# Changing a nanobody against a PqqD family protein

The starting design was a 119-residue nanobody that laid its CDR3 loop along an exposed strand of the target, a PqqD family protein from Neisseriales. Every structure and binding outcome described here was predicted from a model of the interface, and none was measured.

Target sequence: MLEINPTKKIQRIDKDVTETEVEGSVVLLHIENGQYYNFNKTGSDLWNGLAQPLSMNELVKLIVDKYSITTDDCQKDILVWLNDAFEHKLIQFVD

Starting nanobody: EVQLLESGGGLVQPGGSLRLSCAASGRTSEITAMAWFRQAPGKERELVSEIKSDGIINYADSVKGRFTISRDNSKNTLYLQMNSLKPEDTAVYYCNAQMGRVGMTISYWGQGTLVTVSS

Residues are numbered sequentially along each chain, without an antibody numbering scheme. The binder's G103, T105 and S107 formed backbone-to-backbone hydrogen bonds with the target's N40, N38 and Y36, respectively. Around this pairing, binder V102 rested against target D77 and V80, M104 against target F39, W81 and D84, and I106 against target Y37 and H88. Binder Y108 touched target Q35, while S107 and the framework residue W109 met target Y36. Salt bridges joined binder R101 to target D84, and R27 in CDR1 to target E87.

Each round was compared with the best design so far, called the reference.

Round 1. The change M99->V came out ahead of the starting design in the prediction and was kept. Neither side chain at this CDR3 position made a lasting contact with the target, so the contacts do not explain the gain.

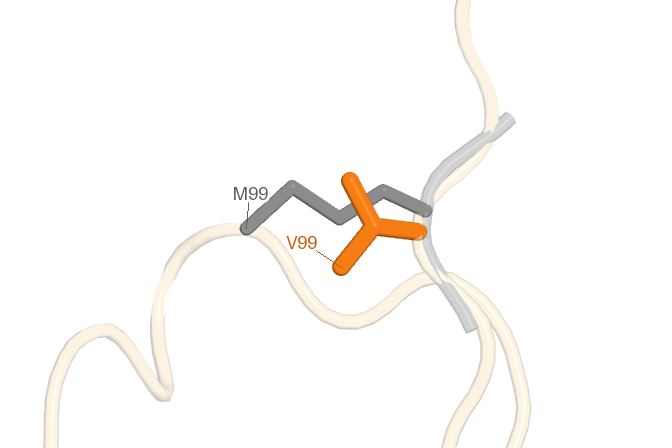
The binder change M99->V, with the old side chain in gray and the new in orange; target residues, blue in close-ups, are too distant to appear here. Throughout, dashed lines are the polar contacts of just the one model drawn; some don't hold up in repeat predictions, and the text doesn't count them.

Round 2. With I106->Y, the design fell far behind in the prediction. Isoleucine had fitted against target Y37 and H88, whereas the variant could not be placed reliably. Tyrosine's long, hydroxyl-tipped ring may have been too bulky for the space beside those residues.

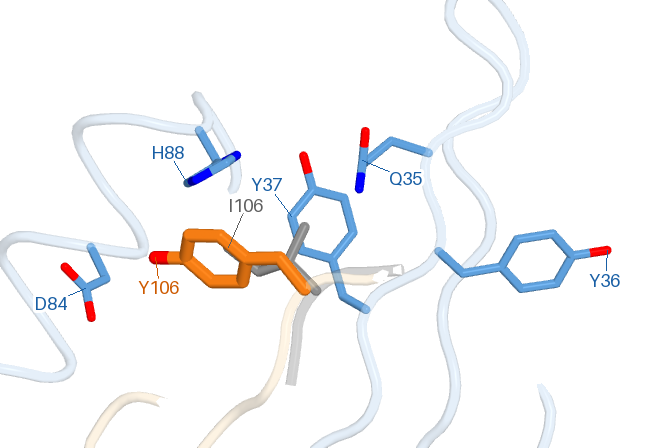
I106->Y beside target Q35, Y36, Y37, D84 and H88.

Round 3. T105->L and S107->N together came out behind. Both original residues had paired with the target backbone, at N38 and Y36, and no dependable binding arrangement emerged afterward. Side chains influence the shape a backbone adopts, so either change might have disturbed the pairing.

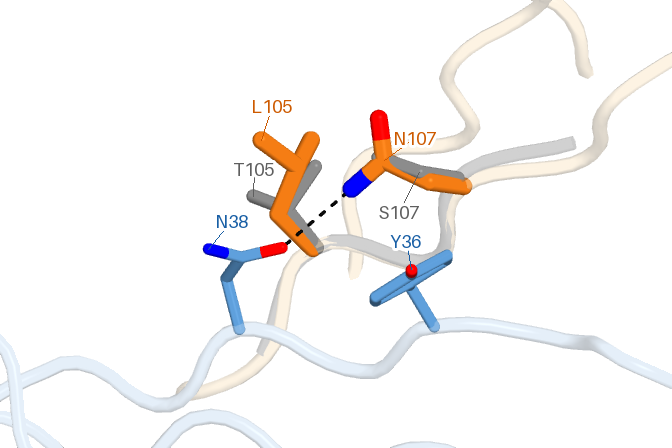
T105->L and S107->N with target Y36 and N38.

Round 4. Pairing T105->N with S107->N put the design far behind the reference. Its position was uncertain, leaving the backbone bonds to target N38 and Y36 unconfirmed. Only residue 105 differed from the previous variant, which suggests that asparagine, a poor strand former, suited it even less than leucine.

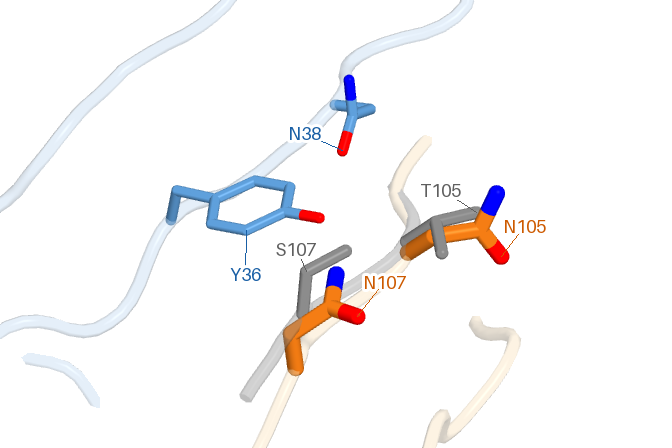
T105->N and S107->N with target Y36 and N38.

Round 5. R101->K with V102->S landed far behind in the prediction. Arginine had lain against target D84 and valine against target D77 and V80, but the variant found no convincing placement. Lysine preserved the charge while serine gave up nonpolar surface, a possible cost that this pair could not isolate.

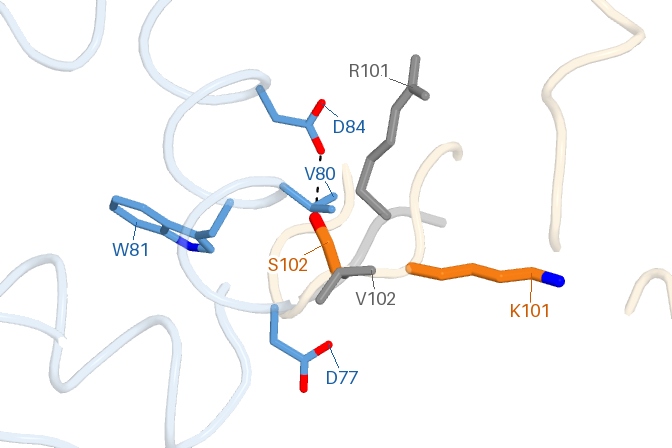
R101->K and V102->S near target D77, V80, W81 and D84.

Round 6. The combination of T105->A and Y108->L came out far behind. Threonine had paired with target N38, and tyrosine had leaned on target Q35. The new contacts could not be modelled with confidence. Losing a strand-favoring residue, a broad aromatic face, or both could have been responsible.

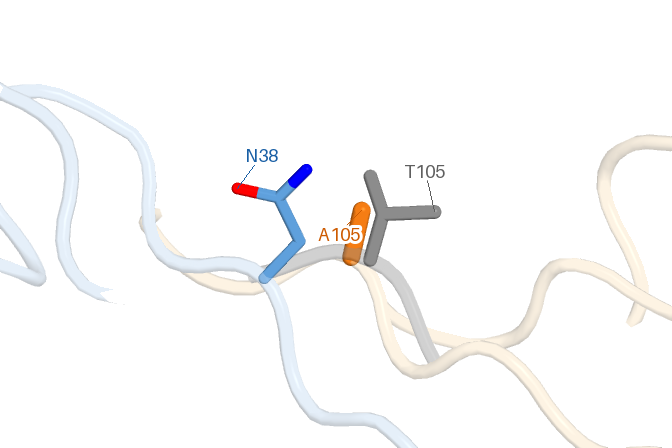
T105->A beside target N38.

Round 7. On its own, R101->Q left the design far behind in the prediction, without a trustworthy position on the target. Arginine had sat against target D84, its salt-bridge partner in the starting model. Glutamine is polar but neutral, so the loss suggested that this acidic spot favored a positive charge.

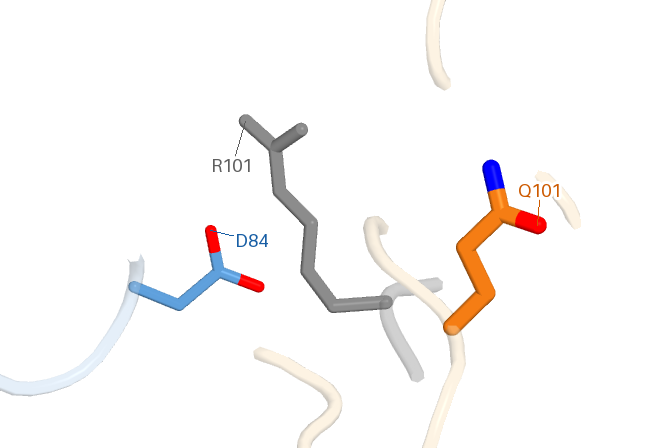
R101->Q beside target D84.

Round 8. M104->I finished far behind the reference. There, methionine had nestled among target F39, W81, D84 and A85; with isoleucine, no clear fit was found. Both are hydrophobic, so shape probably mattered: a flexible, unbranched chain can reach where a shorter, branched one cannot.

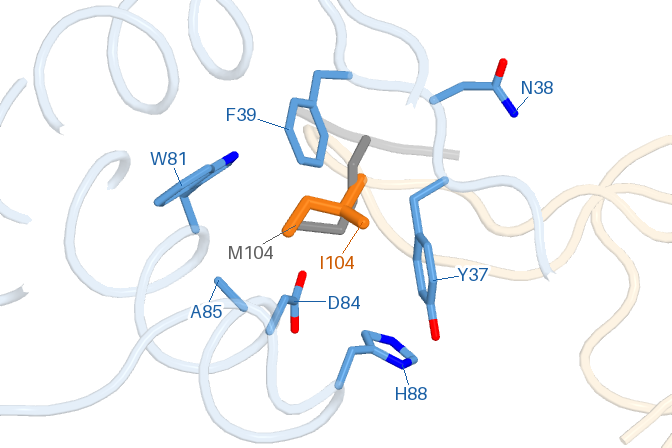
M104->I among target residues including F39, W81, D84 and A85.

Round 9. The single change T105->Y came out behind. Threonine's backbone had bonded to target N38, and the variant's placement was unreliable. Threonine branches close to the backbone and favors an extended strand, so it may have helped hold that bond in position.

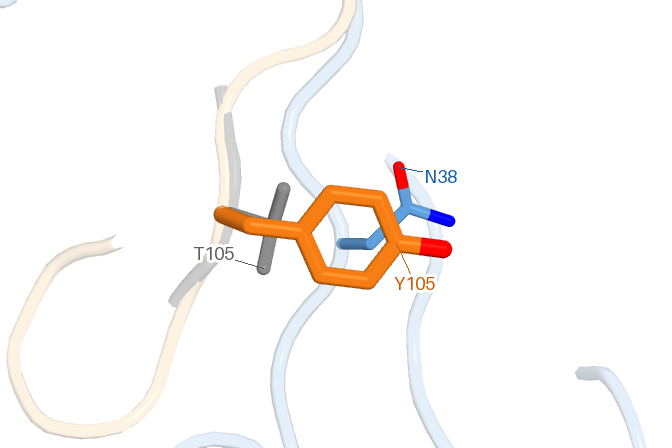
T105->Y beside target N38.

Round 10. The prediction placed R101->L with I106->P far behind. The earlier contacts with target D84, Y37 and H88 gave way to an uncertain arrangement. Leucine removed the charge beside D84, and proline put a rigid ring into the paired stretch of backbone. Either could have hurt.

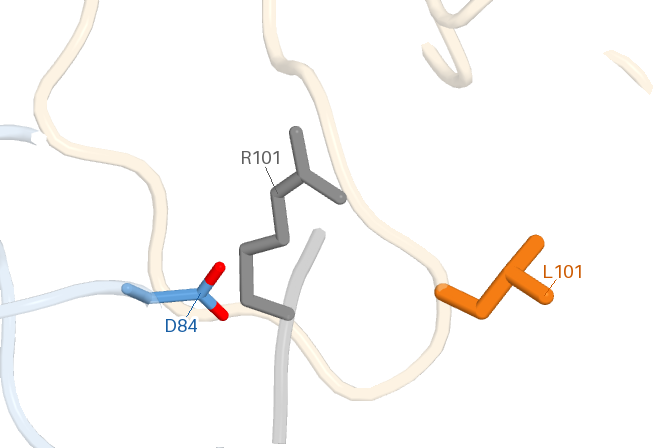
R101->L near target D84, with the variant laid onto the earlier design's pose.

Round 11. S107->G came out ahead in the prediction and joined V99 in the reference. The backbone bond to target Y36 survived, and binder Q98 gained a hydrogen bond to that same tyrosine. Removing the serine side chain plausibly made room for Q98 to approach.

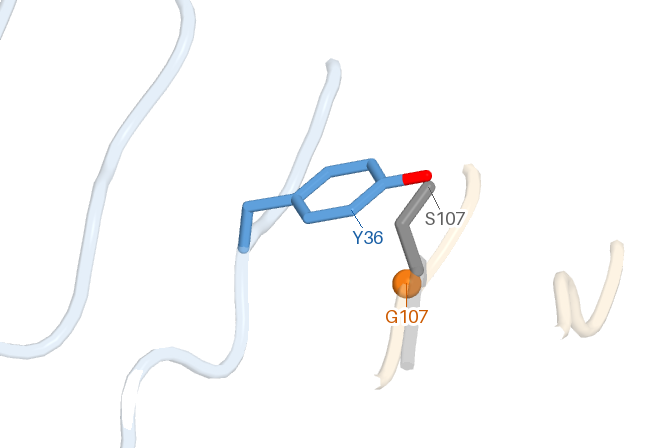
S107->G beside target Y36.

Round 12. Changing V102->G and T105->S sent the design far behind. Valine had touched target D77 and V80, and threonine had paired with target N38; the variant had no well-defined placement. Both replacements removed branching, which may have loosened the loop, while glycine also gave up valine's contact surface.

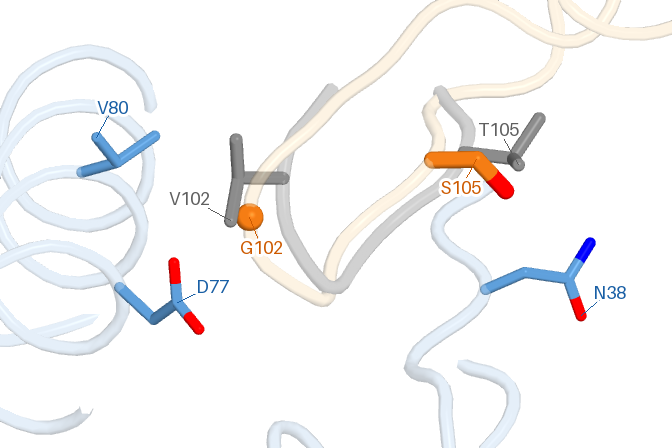
V102->G and T105->S with target N38, D77 and V80.

Round 13. G107->A came out far behind in the prediction. Alanine kept the backbone bond to target Y36, but the hydrogen bond from binder Q98 to Y36 disappeared. That bond had also been absent with serine, suggesting that even a methyl group here got in its way.

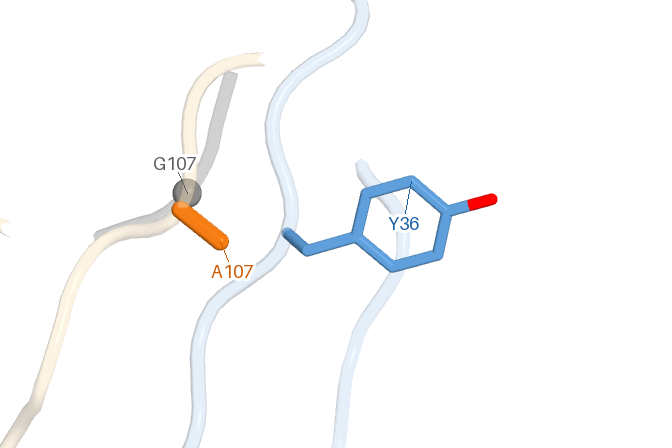
G107->A beside target Y36.

Round 14. Together, R101->K and G103->F moved the design ahead in the prediction, and both were carried forward. Lysine maintained arginine's contact and salt bridge with target D84. Phenylalanine kept the backbone bond to target N40 and settled against N40, T42, L46, D77, I78 and W81, although binder M104 lost touch with W81. Covering this largely hydrophobic patch seemed the likelier source of the gain, but this round alone could not separate the changes.

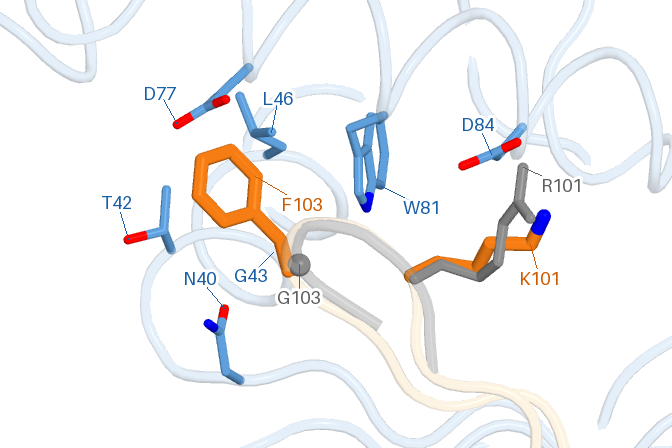
R101->K and G103->F with target N40, T42, G43, L46, D77, W81 and D84.

Round 15. I106->W ended far behind the new reference. Isoleucine had still been resting on target Y37 and H88, and the tryptophan variant could not be positioned with confidence. As with tyrosine, a large aromatic ring appeared to be more than this site could hold.

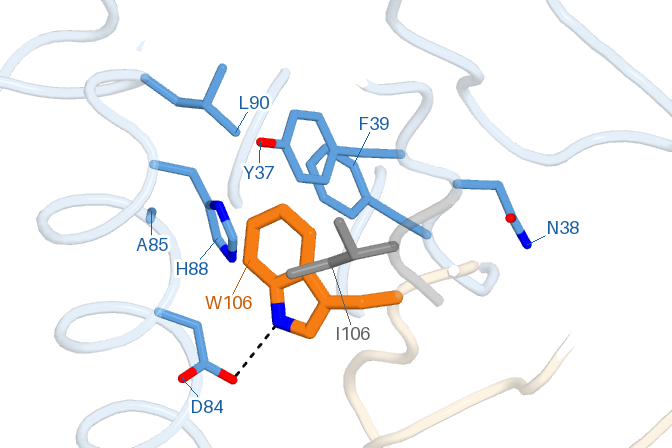
I106->W among target residues including Y37, F39, D84 and H88.

Round 16. With Q98->L, the design came out behind. Leucine still touched target Y36 but had no amide with which to make glutamine's hydrogen bond. Nonpolar contact was apparently a poorer substitute for that polar interaction.

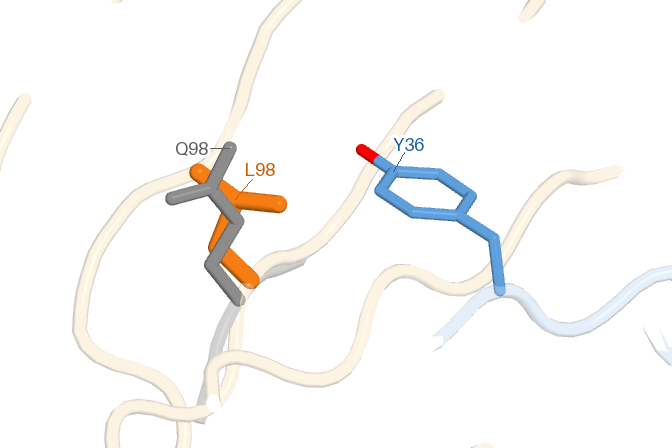
Q98->L beside target Y36.

Round 17. F103->G fell far behind in the prediction. The backbone bond to target N40 remained and binder M104 regained target W81, but the ring's contacts with N40, T42, L46, D77, I78 and W81 were gone. Because K101 stayed in place, this isolated phenylalanine as a major contributor to predicted binding.

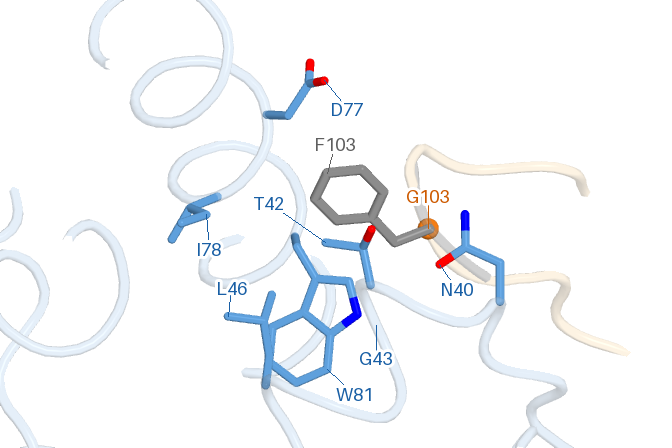
F103->G with target N40, T42, G43, L46, D77, I78 and W81.

Round 18. G107->Y came out behind the reference. The new tyrosine kept the backbone bond to target Y36 and also lay against that residue, while binder E1 gained a hydrogen bond to target Q35. However, binder N96 and Q98 both lost their hydrogen bonds to Y36. The added contacts may have partly offset the crowding, which would explain a smaller setback than with alanine.

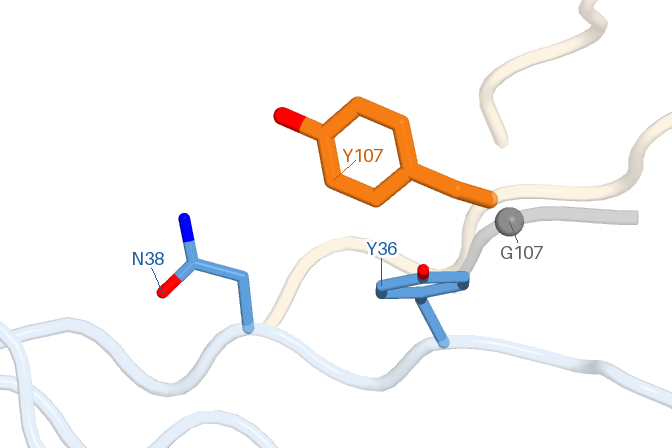
G107->Y with target Y36 and N38.

Round 19. K101->R combined with I106->V dropped far behind in the prediction. Arginine kept the salt bridge to target D84 and added one to E87, and valine still met target Y37 and H88. Nearby, binder V102 gained a backbone hydrogen bond to target N40 but lost D77, while F103 gained target V80 but lost L46 and I78. Poorer seating of the ring may have outweighed the new bonds, though neither change could be blamed alone.

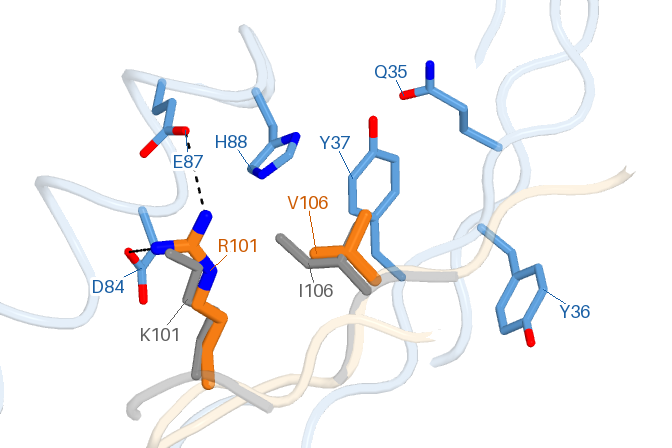
K101->R and I106->V with target Q35, Y36, Y37, D84, E87 and H88.

The best design overall was the reference established in round 14, carrying M99->V, R101->K, G103->F and S107->G. It came out far ahead of the start in the prediction, and its interface was modelled with moderate confidence.

Final nanobody: EVQLLESGGGLVQPGGSLRLSCAASGRTSEITAMAWFRQAPGKERELVSEIKSDGIINYADSVKGRFTISRDNSKNTLYLQMNSLKPEDTAVYYCNAQVGKVFMTIGYWGQGTLVTVSS

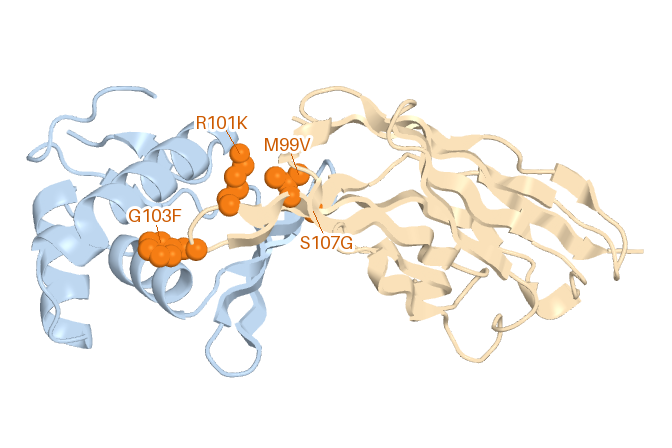
The whole final complex, with the target in pale blue, the binder in pale orange and the side chains that differ from the start as orange spheres.

Against this target, the predictions favored an extended CDR3 whose backbone at 103, 105 and 107 paired with target N40, N38 and Y36. Along that stretch they preferred phenylalanine at 103 to cover the patch around target L46, I78 and W81, flexible methionine at 104 beside target F39, strand-favoring threonine at 105, and compact, hydrophobic isoleucine at 106 against target Y37 and H88. Around target Y36, they favored glycine at binder position 107 and a hydrogen-bonding glutamine at 98. A positive side chain at 101 suited target D84, and valine at 99 helped for reasons the contacts did not reveal. Binder V102 and Y108 were changed only in pairs, and R27, N96 and W109 not at all, so their individual importance remained open.

The predictions argued against large rings at binder position 106, a neutral residue at 101, removal of the ring at 103, branching at 104, replacement of the threonine at 105, and side chains at 107 that displace the hydrogen bonds to target Y36.